# A nanobody against a Lactococcus NAD(P)-binding domain

The nanobody covers a patch of the NAD(P)-binding domain-containing protein of Lactococcus fujiensis made up of a β-strand, an acidic stretch before it and a partly hydrophobic helix after it. All structures and binding effects here are computed; none has been measured.

Target sequence: MKGAGMKILIVGAAGKIGRDLTQRILENTSWQLALLARNADGRIDLVSDRIQLISGDAYDPFICHVAAEGVDAVVITCQNGVILSYFLEQNVPLIAILACDVQRHEGFLQFKSAAACFDLLLENERVKYGKE

Starting nanobody: QVQLQQSGGGLVQAGGSLRLSCAASGRTFSIESFGWFRQAPGKEREFVGGIYDPDGITTYADSVRGRFTISRDDAKATVYLQMNSLKPEDTAVYYCATFLKENINKRNVLDLIWGQGTQVTVSS

The two are predicted to dock like this:
């Protein structure tokens, strides 16, 4: 296994985009994953020592705070400003959120697909670690 | 196995104060992050405030900020919710919660465990 890379929190990890992104990360990187979804243990059947499953409601500020501890990035797979605000307040280094129409914003990035999100995460790793 | 035993609560007049306690017992290796929640009749459970490992940072819902304070006593494995300037709208069953970390079938799982709940009733 490659050396430790980024740790990524995926919010809404049991949905279509969350599952697609998880598979891309596990197949192509050595990154660690925190997977947040309601009933995550019952809905995600992956087995990996790089995965932490977090069963909870993303509208819960307590769960979001605990889930984001120590992460390099948070990926929000639903278009939700309330959930986005919890992570903006925690100064998470990178925040990406699903959007219908990708626009430039201060403090977070937007994506339309799991593939696009994965490219954003790879770019962030390259900028952060590849130039060193 | 970790269990959360709540105490405190009861009936108090508006403007009064109460302190709720949440004691963790069972197998624990360190004090964890704790959350306080409440549920009024006919409403969904809502976040009240949290205290987080390892820094002991606290956060509060806007509706209680400045009136409620969360603290902990690591020696007693107990978290407290001090409620001041109570209002009738604070009437609810209050719950404490923490994450239980488990490794089950080679899967690292974080799941919430809850205290039994404590009724707080604030009369006019």
């Amino acid at each position: 296994m490659k050396g430790a890379g980024m740790k990524i929190l995926i919010v809404g990890a049991a949905g279509k985009i969350g599952r697609d992104l998880t598979q891309r990360i596990l197949e192509n990187t050595s990154w660690q994953l925190a997977l947040l979804a309601r009933n995550a243990d019952g809905r995600i059947d992956l087995v990996s020592d790089r995965i932490q499953l977090i069963s909870g409601d993303a509208y819960d500020p307590f769960i979001c705070h605990v889930a984001a501890e120590g992460v390099d990035a948070v990926v929000i797979t639903c278009q939700n400003g309330v959930i986005l605000s919890y992570f903006l307040e925690q100064n998470v280094p990178l925040i990406a959120i699903l959007a219908c129409d990708v626009q430039r914003h201060e403090g977070f990035l937007q994506f339309k697909s799991a593939a696009a999100c994965f490219d954003l995460l790879l770019e962030n790793e390259r900028v952060k670690y590849g130039k060193e | 196995q970790v269990q959360l035993q709540q105490s405190g609560g009861g009936l108090v007049q508006a403007g009064g104060s109460l302190r709720l306690s949440c004691a963790a017992s069972g197998r624990t290796f360190s004090i964890e992050s704790f959350g306080w929640f409440r549920q009024a009749p006919g409403k969904e459970r809502e976040f009240v405030g949290g205290i987080y490992d390892p820094d002991g940072i606290t956060t509060y819902a806007d509706s209680v900020r400045g009136r409620f304070t969360i603290s902990r006593d690591d020696a007693k494995a107990t978290v407290y919710l001090q409620m001041n300037s109570l209002k009738p709208e604070d009437t609810a069953v209050y719950y404490c919660a923490t994450f239980l970390k488990e490794n089950i079938n080679k899967r690292n799982v974080l799941d919430l465990i809850w205290g039994q709940g404590t009724q707080v009733t604030v009369s006019s």

Numbering is sequential along each chain and follows no antibody scheme. The binder's CDR3 loop pairs with target strand residues L53 and S55 and reaches target D41. Binder S33, F37, F47, Y52, F99 and L112 gather around F62 of the target helix.

Each design alters the baseline, the best sequence so far, which is initially the starting nanobody.

## CDR3 and its neighbours across strand and helix

L110I and L112D change two binder leucines. L110 lies against target Q52 and I54 and forms backbone hydrogen bonds with L53 and S55, while L112 covers target F62 and I63. This form is predicted to perform far worse than the baseline. I110 loses the S55 bond, and D112 makes no lasting contact. A carboxylate probably suits that greasy patch poorly, though either change could be responsible.

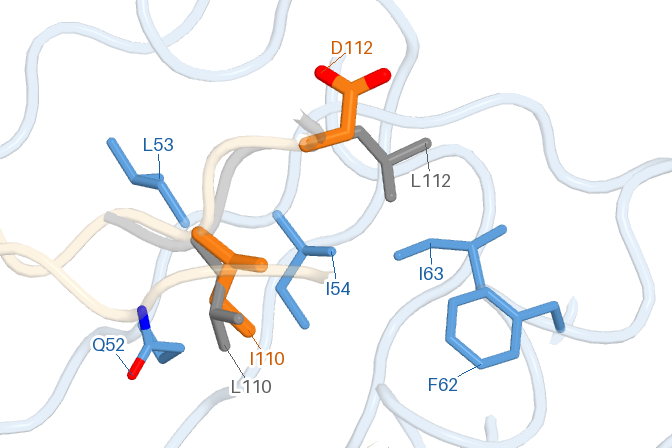
Binder changes L110I and L112D near target Q52, L53, I54, F62 and I63, with old side chains gray, new ones orange and target residues blue. The close-ups each come from a single predicted structure, whose polar contacts are dashed; the text counts only contacts that most of the models share.

Next come Y52T and R107Y. Binder Y52 rests on target F62, H65 and V66. R107 forms a salt bridge with target D41, hydrogen-bonds to the D41 and I44 backbone, and touches V47 and L53. Predicted affinity stands far below the baseline's. No reliable pose emerges, perhaps because an aromatic cover and a positive charge disappear together.

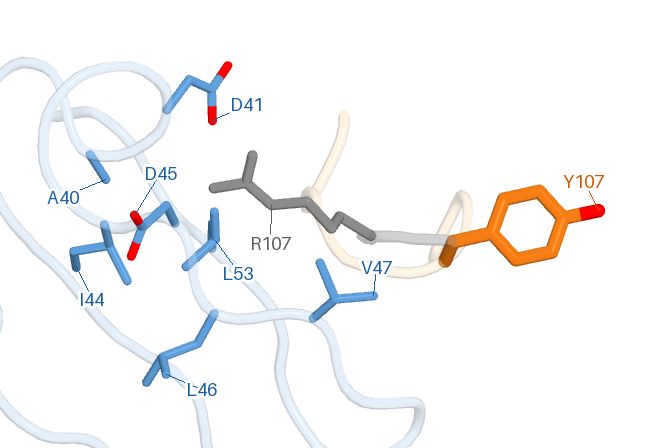
R107Y beside target D41, I44, V47 and L53.

K106T and V109E alter binder K106, which only grazes target V47, and V109, which sits against target D41 and L53. The computed effect on binding is a large reduction. The binder's placement becomes uncertain. Glutamate at 109 would face an aspartate and a leucine, plausibly a poor match for both.

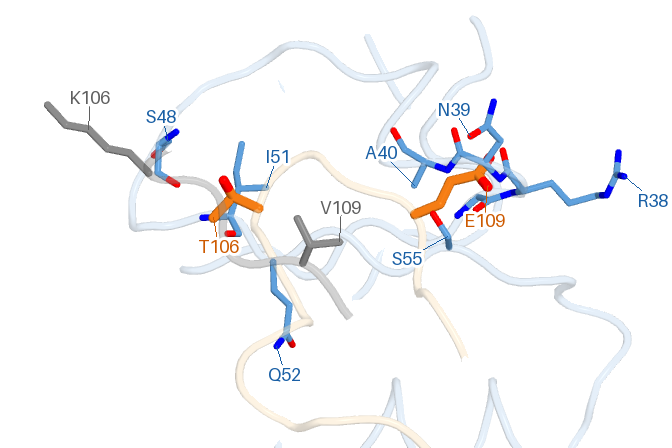
V109E and K106T laid onto the baseline pose, near target R38, N39, Q52 and S55.

Y52L and R107P return to the binder tyrosine on the target helix and the arginine at target D41. The variant is expected to bind far less strongly than the baseline. Its position on the target is unresolved. Proline supplies no charge and restricts the loop, which may compound the loss of the tyrosine ring.

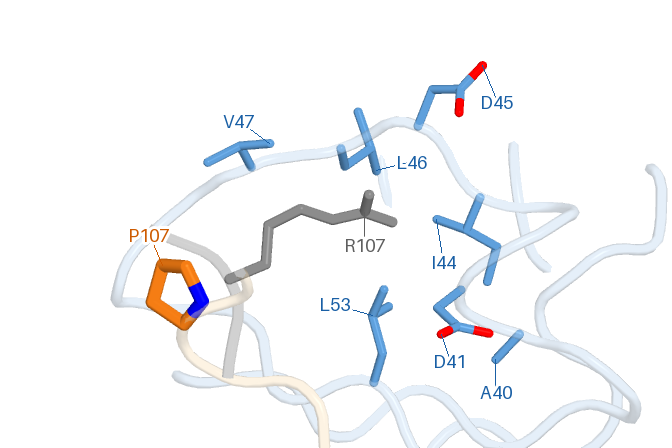
R107P beside target D41, I44, V47 and L53.

S33T and A97Y enlarge two small binder residues: S33 touches target F62, and A97 just brushes it. This form is modelled as performing much worse than the baseline. There is no dependable pose to inspect, but crowding around F62 is a reasonable guess.

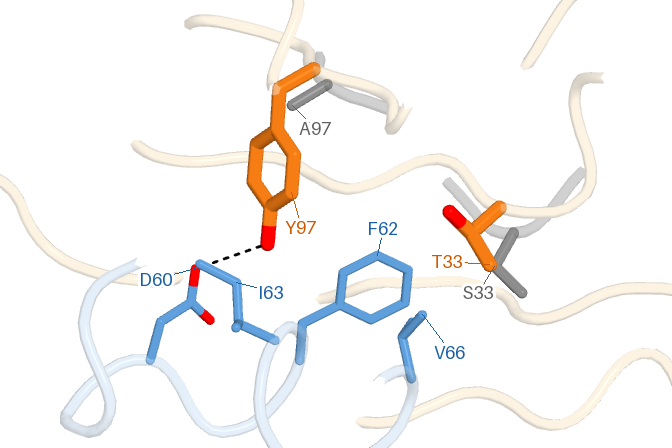
S33T and A97Y near target D60, F62, I63 and V66.

## The helix face and the flanking CDR3 contacts

Y52Q replaces the ring over target F62, H65 and V66, while D111F replaces a binder aspartate that skims target S55. Predicted affinity falls well below the baseline's. Q52 of the binder now hydrogen-bonds to target E69, F111 meets target D41 and S55, and N108 gains a hydrogen bond to target Q52. These additions apparently fail to make up for the lost helix contacts.

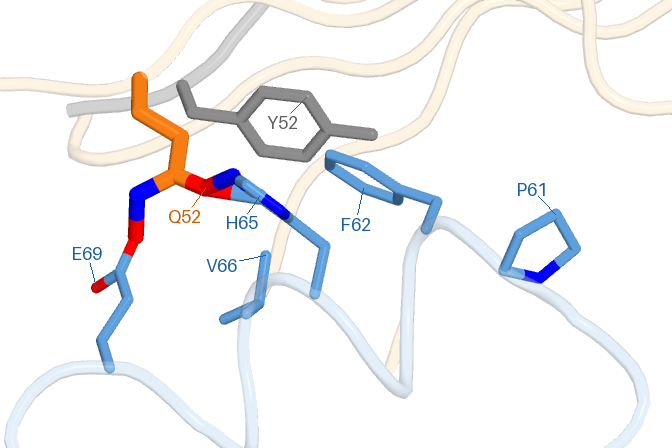
Y52Q near target F62, H65, V66 and E69.

G35E and L112S change binder G35, at the fringe of target F62, and L112, which covers target F62 and I63. The predicted effect is a steep drop in binding. The complex has no trustworthy arrangement. Both changes bring polar groups toward a hydrophobic surface, which may cost water contacts with little return.

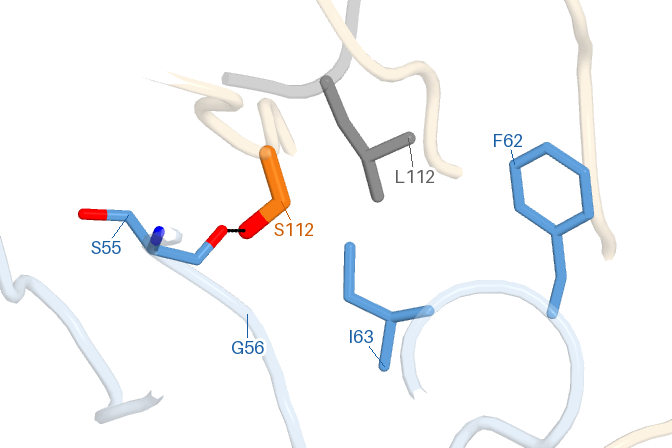
L112S near target S55, G56, F62 and I63.

Y52F removes the hydroxyl from the binder ring on the target helix, and P54A replaces a proline in marginal contact with target E69. The variant is computed to bind much more weakly than the baseline. F52 keeps the same helix partners, and A54 has no stable contact. The contacts do not explain so large a loss; the hydroxyl or proline's hold on CDR2 might matter.

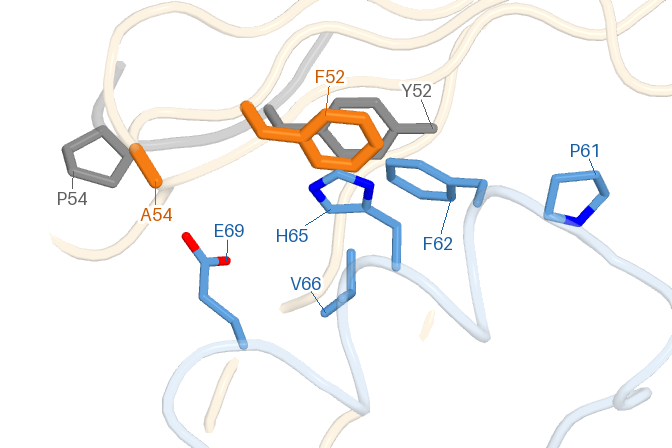
Y52F and P54A near target F62, H65, V66 and E69.

Y52F appears again with R107Q, which neutralizes the binder's partner for target D41. In the prediction, this form performs far worse than the baseline. F52 still covers the helix, but Q107 leaves D41 and I44 to hydrogen-bond with the backbone of target S48 and I51. Losing the positive charge is a likely cost, although Y52F may contribute.

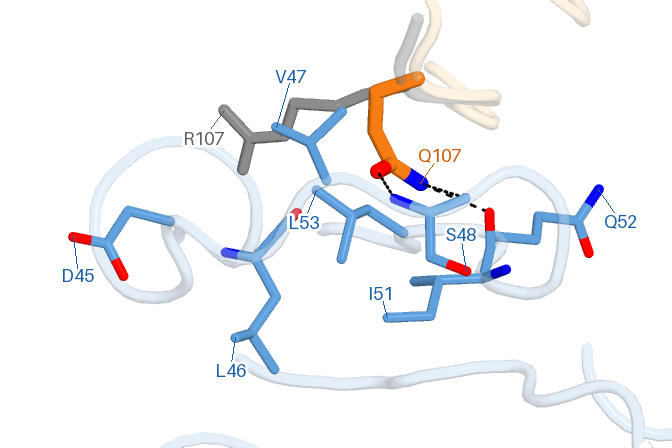
R107Q near target S48, I51 and L53.

F34S changes a binder residue that only just reaches target F62, and Y52W enlarges the ring over target F62, H65 and V66. Expected affinity stands far below the baseline's. Both positions keep their partners, while binder A97 gains contact with F62 and binder F37 loses target D60. These small shifts explain little, and removing F34 may disturb the nanobody's own core.

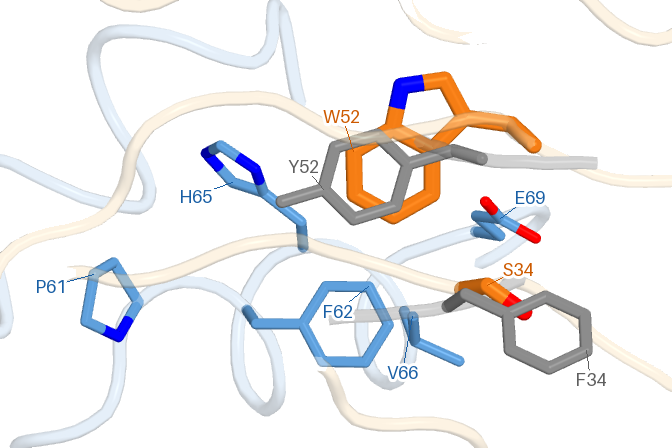
Y52W and F34S near target F62, H65, V66 and E69.

## The strand edge and the acidic stretch

F34L alters the same peripheral phenylalanine. It comes with N108F, at a binder residue that touches target Q52 and pairs with the L53 backbone. The predicted effect on binding is about neutral, so the baseline stays. L34 remains peripheral, and F108 gives up Q52 but keeps the backbone bond. Position 108 seems to serve mainly through its main chain.

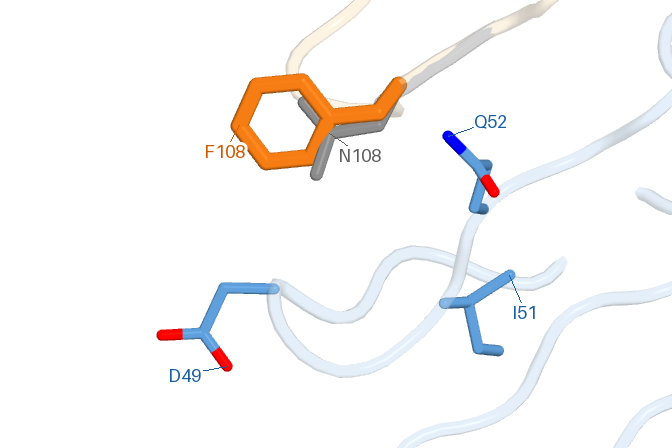
N108F near target D49, I51 and Q52.

I57E changes a binder residue with no consistent target contact, and R107K shortens the basic side chain at target D41 and I44. The variant is predicted to bind more strongly than the baseline, and both changes are carried forward. E57 hydrogen-bonds to target H65, and N108 adds a hydrogen bond to target Q52. K107 keeps the backbone bonds and the L53 contact, though this model lacks the salt bridge and the V47 contact. A new polar bond with the positive charge preserved could explain the gain, but neither change is tested alone.

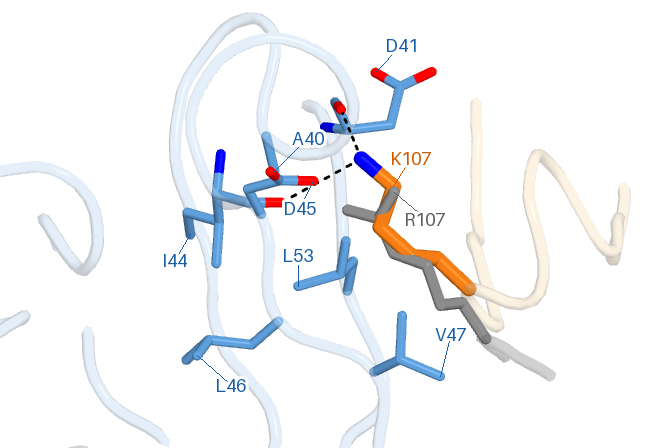
R107K beside target D41, I44, D45 and L53.

D53P and D111E alter binder aspartates that lightly touch target E69 and S55, respectively. This form is predicted to perform on a par with the new baseline and is not kept. P53 stays marginal. E111 leans on S55 but approaches the like charge of target D41, and binder F99 loses target I54. Small gains and costs may cancel.

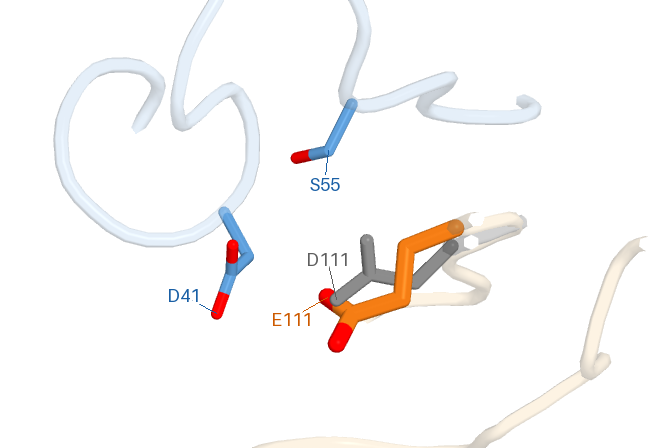
D111E near target D41 and S55.

## Where the strand meets the helix

S33Y enlarges the binder serine beside target F62, and L110S shrinks the leucine paired with the target strand. Computed affinity lies far below the baseline's. Y33 reaches target F62, V66 and E69, but S110 loses its steady contacts, backbone bonds included, and binder F99 leaves F62. The tyrosine may displace the binder, or serine may be too small to hold the loop against the strand.

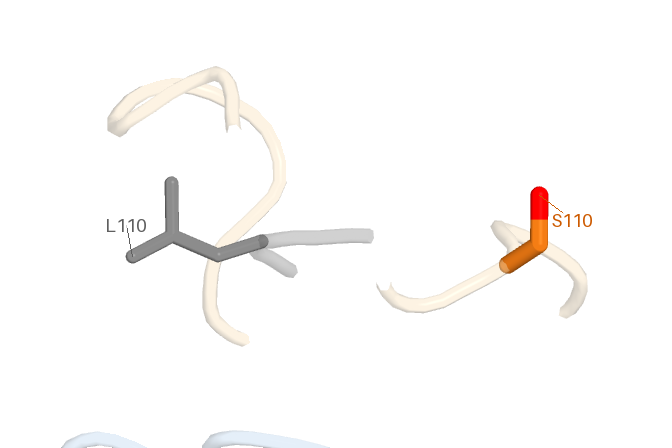
L110S with the old binder laid onto the new pose, where no target residue is near enough to be drawn.

Y52R and I104R put arginines in place of the binder ring over target F62, H65 and V66 and an isoleucine that grazes target D41. The modelled effect is a large reduction in binding. R104 forms a salt bridge with D41, and R52 hydrogen-bonds to target Q90 and the H65 backbone. However, R52 leaves F62, E57 loses its H65 bond, and binder D55 nears the like-charged target E69. Those costs probably outweigh the new bonds.

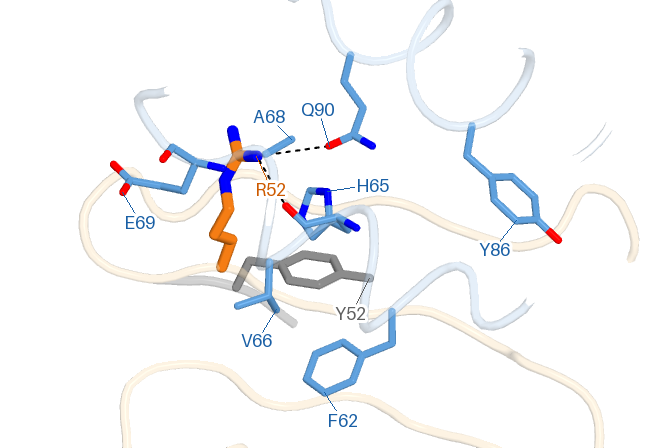
Y52R near target F62, H65, V66, E69 and Q90.

K106H and L110P change the binder lysine at the edge of target V47 and the leucine bonded to target L53 and S55. The variant is expected to bind far less strongly than the baseline. No convincing pose is found. Proline lacks the amide hydrogen used in strand pairing, so it plausibly disrupts that pairing.

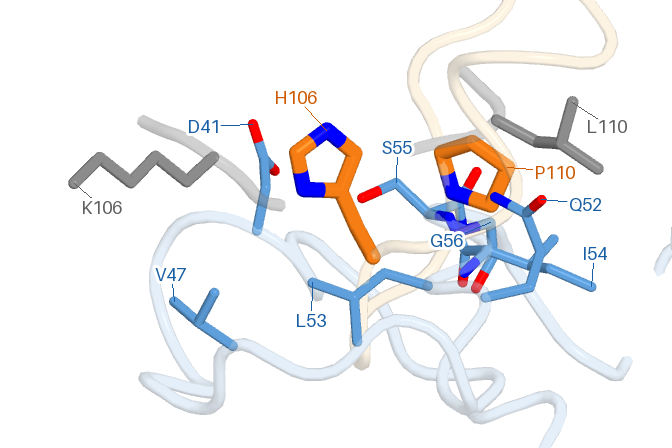
L110P and K106H laid onto the baseline pose, near target V47, L53, I54 and S55.

G35M and L110M introduce methionines at the binder glycine bordering target F62 and the leucine against target Q52 and I54. This form is predicted to perform much worse than the baseline. Its docking is uncertain. Position 35 may lack room, or position 110 may need leucine's shape as well as its hydrophobicity.

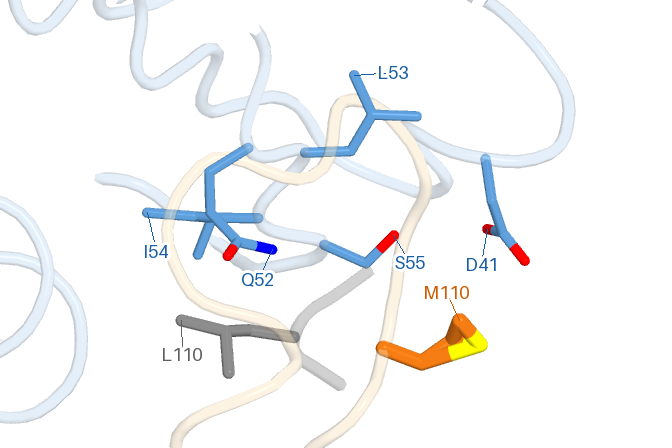
L110M laid onto the baseline pose, near target Q52, L53, I54 and S55.

F99E replaces a binder ring touching target I54, F62, I63 and V66, and D111E lengthens the aspartate skimming target S55. Predicted affinity stands above the baseline's, and both changes are kept. E99 touches only V66, E111 stays peripheral, and binder L110 trades target Q52 for V66. The contacts do not readily explain the gain, though removing the ring may let L110 settle toward the helix. D111E earlier appeared in a neutral design, but with a different partner, so the credit remains unassigned.

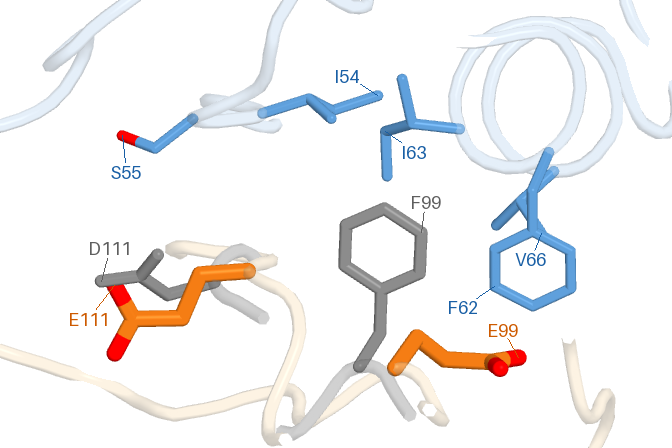
F99E and D111E near target I54, S55, F62, I63 and V66.

## The whole interface

The best design overall carries I57E, F99E, R107K and D111E. It is predicted to bind far better than the starting nanobody, and its modelled interface is confident. In this model, K107 forms salt bridges with both target D41 and D45.

Final nanobody: QVQLQQSGGGLVQAGGSLRLSCAASGRTFSIESFGWFRQAPGKEREFVGGIYDPDGETTYADSVRGRFTISRDDAKATVYLQMNSLKPEDTAVYYCATELKENINKKNVLELIWGQGTQVTVSS

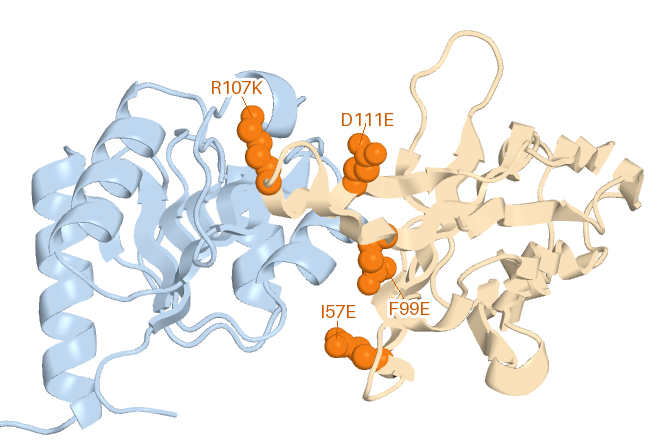
The final complex, with the target pale blue, the binder pale orange and side chains that differ from the start shown as orange spheres.

Because every design changes two residues, preferences at single positions are inferences. Along the target strand, the predictions favor backbone pairing through binder 108 and 110, with leucine at 110 against target I54. Position 108 appears tolerant in its side chain. Near target D41 and D45, they favor a positive charge at binder 107, lysine in the best design, and an uncharged valine at 109.

On the target helix, they favor surrounding F62 with binder F37, F47, Y52 and L112, while keeping 33, 35 and 97 small. Every design that replaces Y52 is predicted to be far worse, even with another aromatic there. Glutamate at 57 offers a partner for target H65, and position 99 need not be aromatic.

The predictions argue against polar residues at 112, proline or other substitutes at 110, loss of the charge at 107, and trading the cover over target F62 for extra polar bonds at the rim.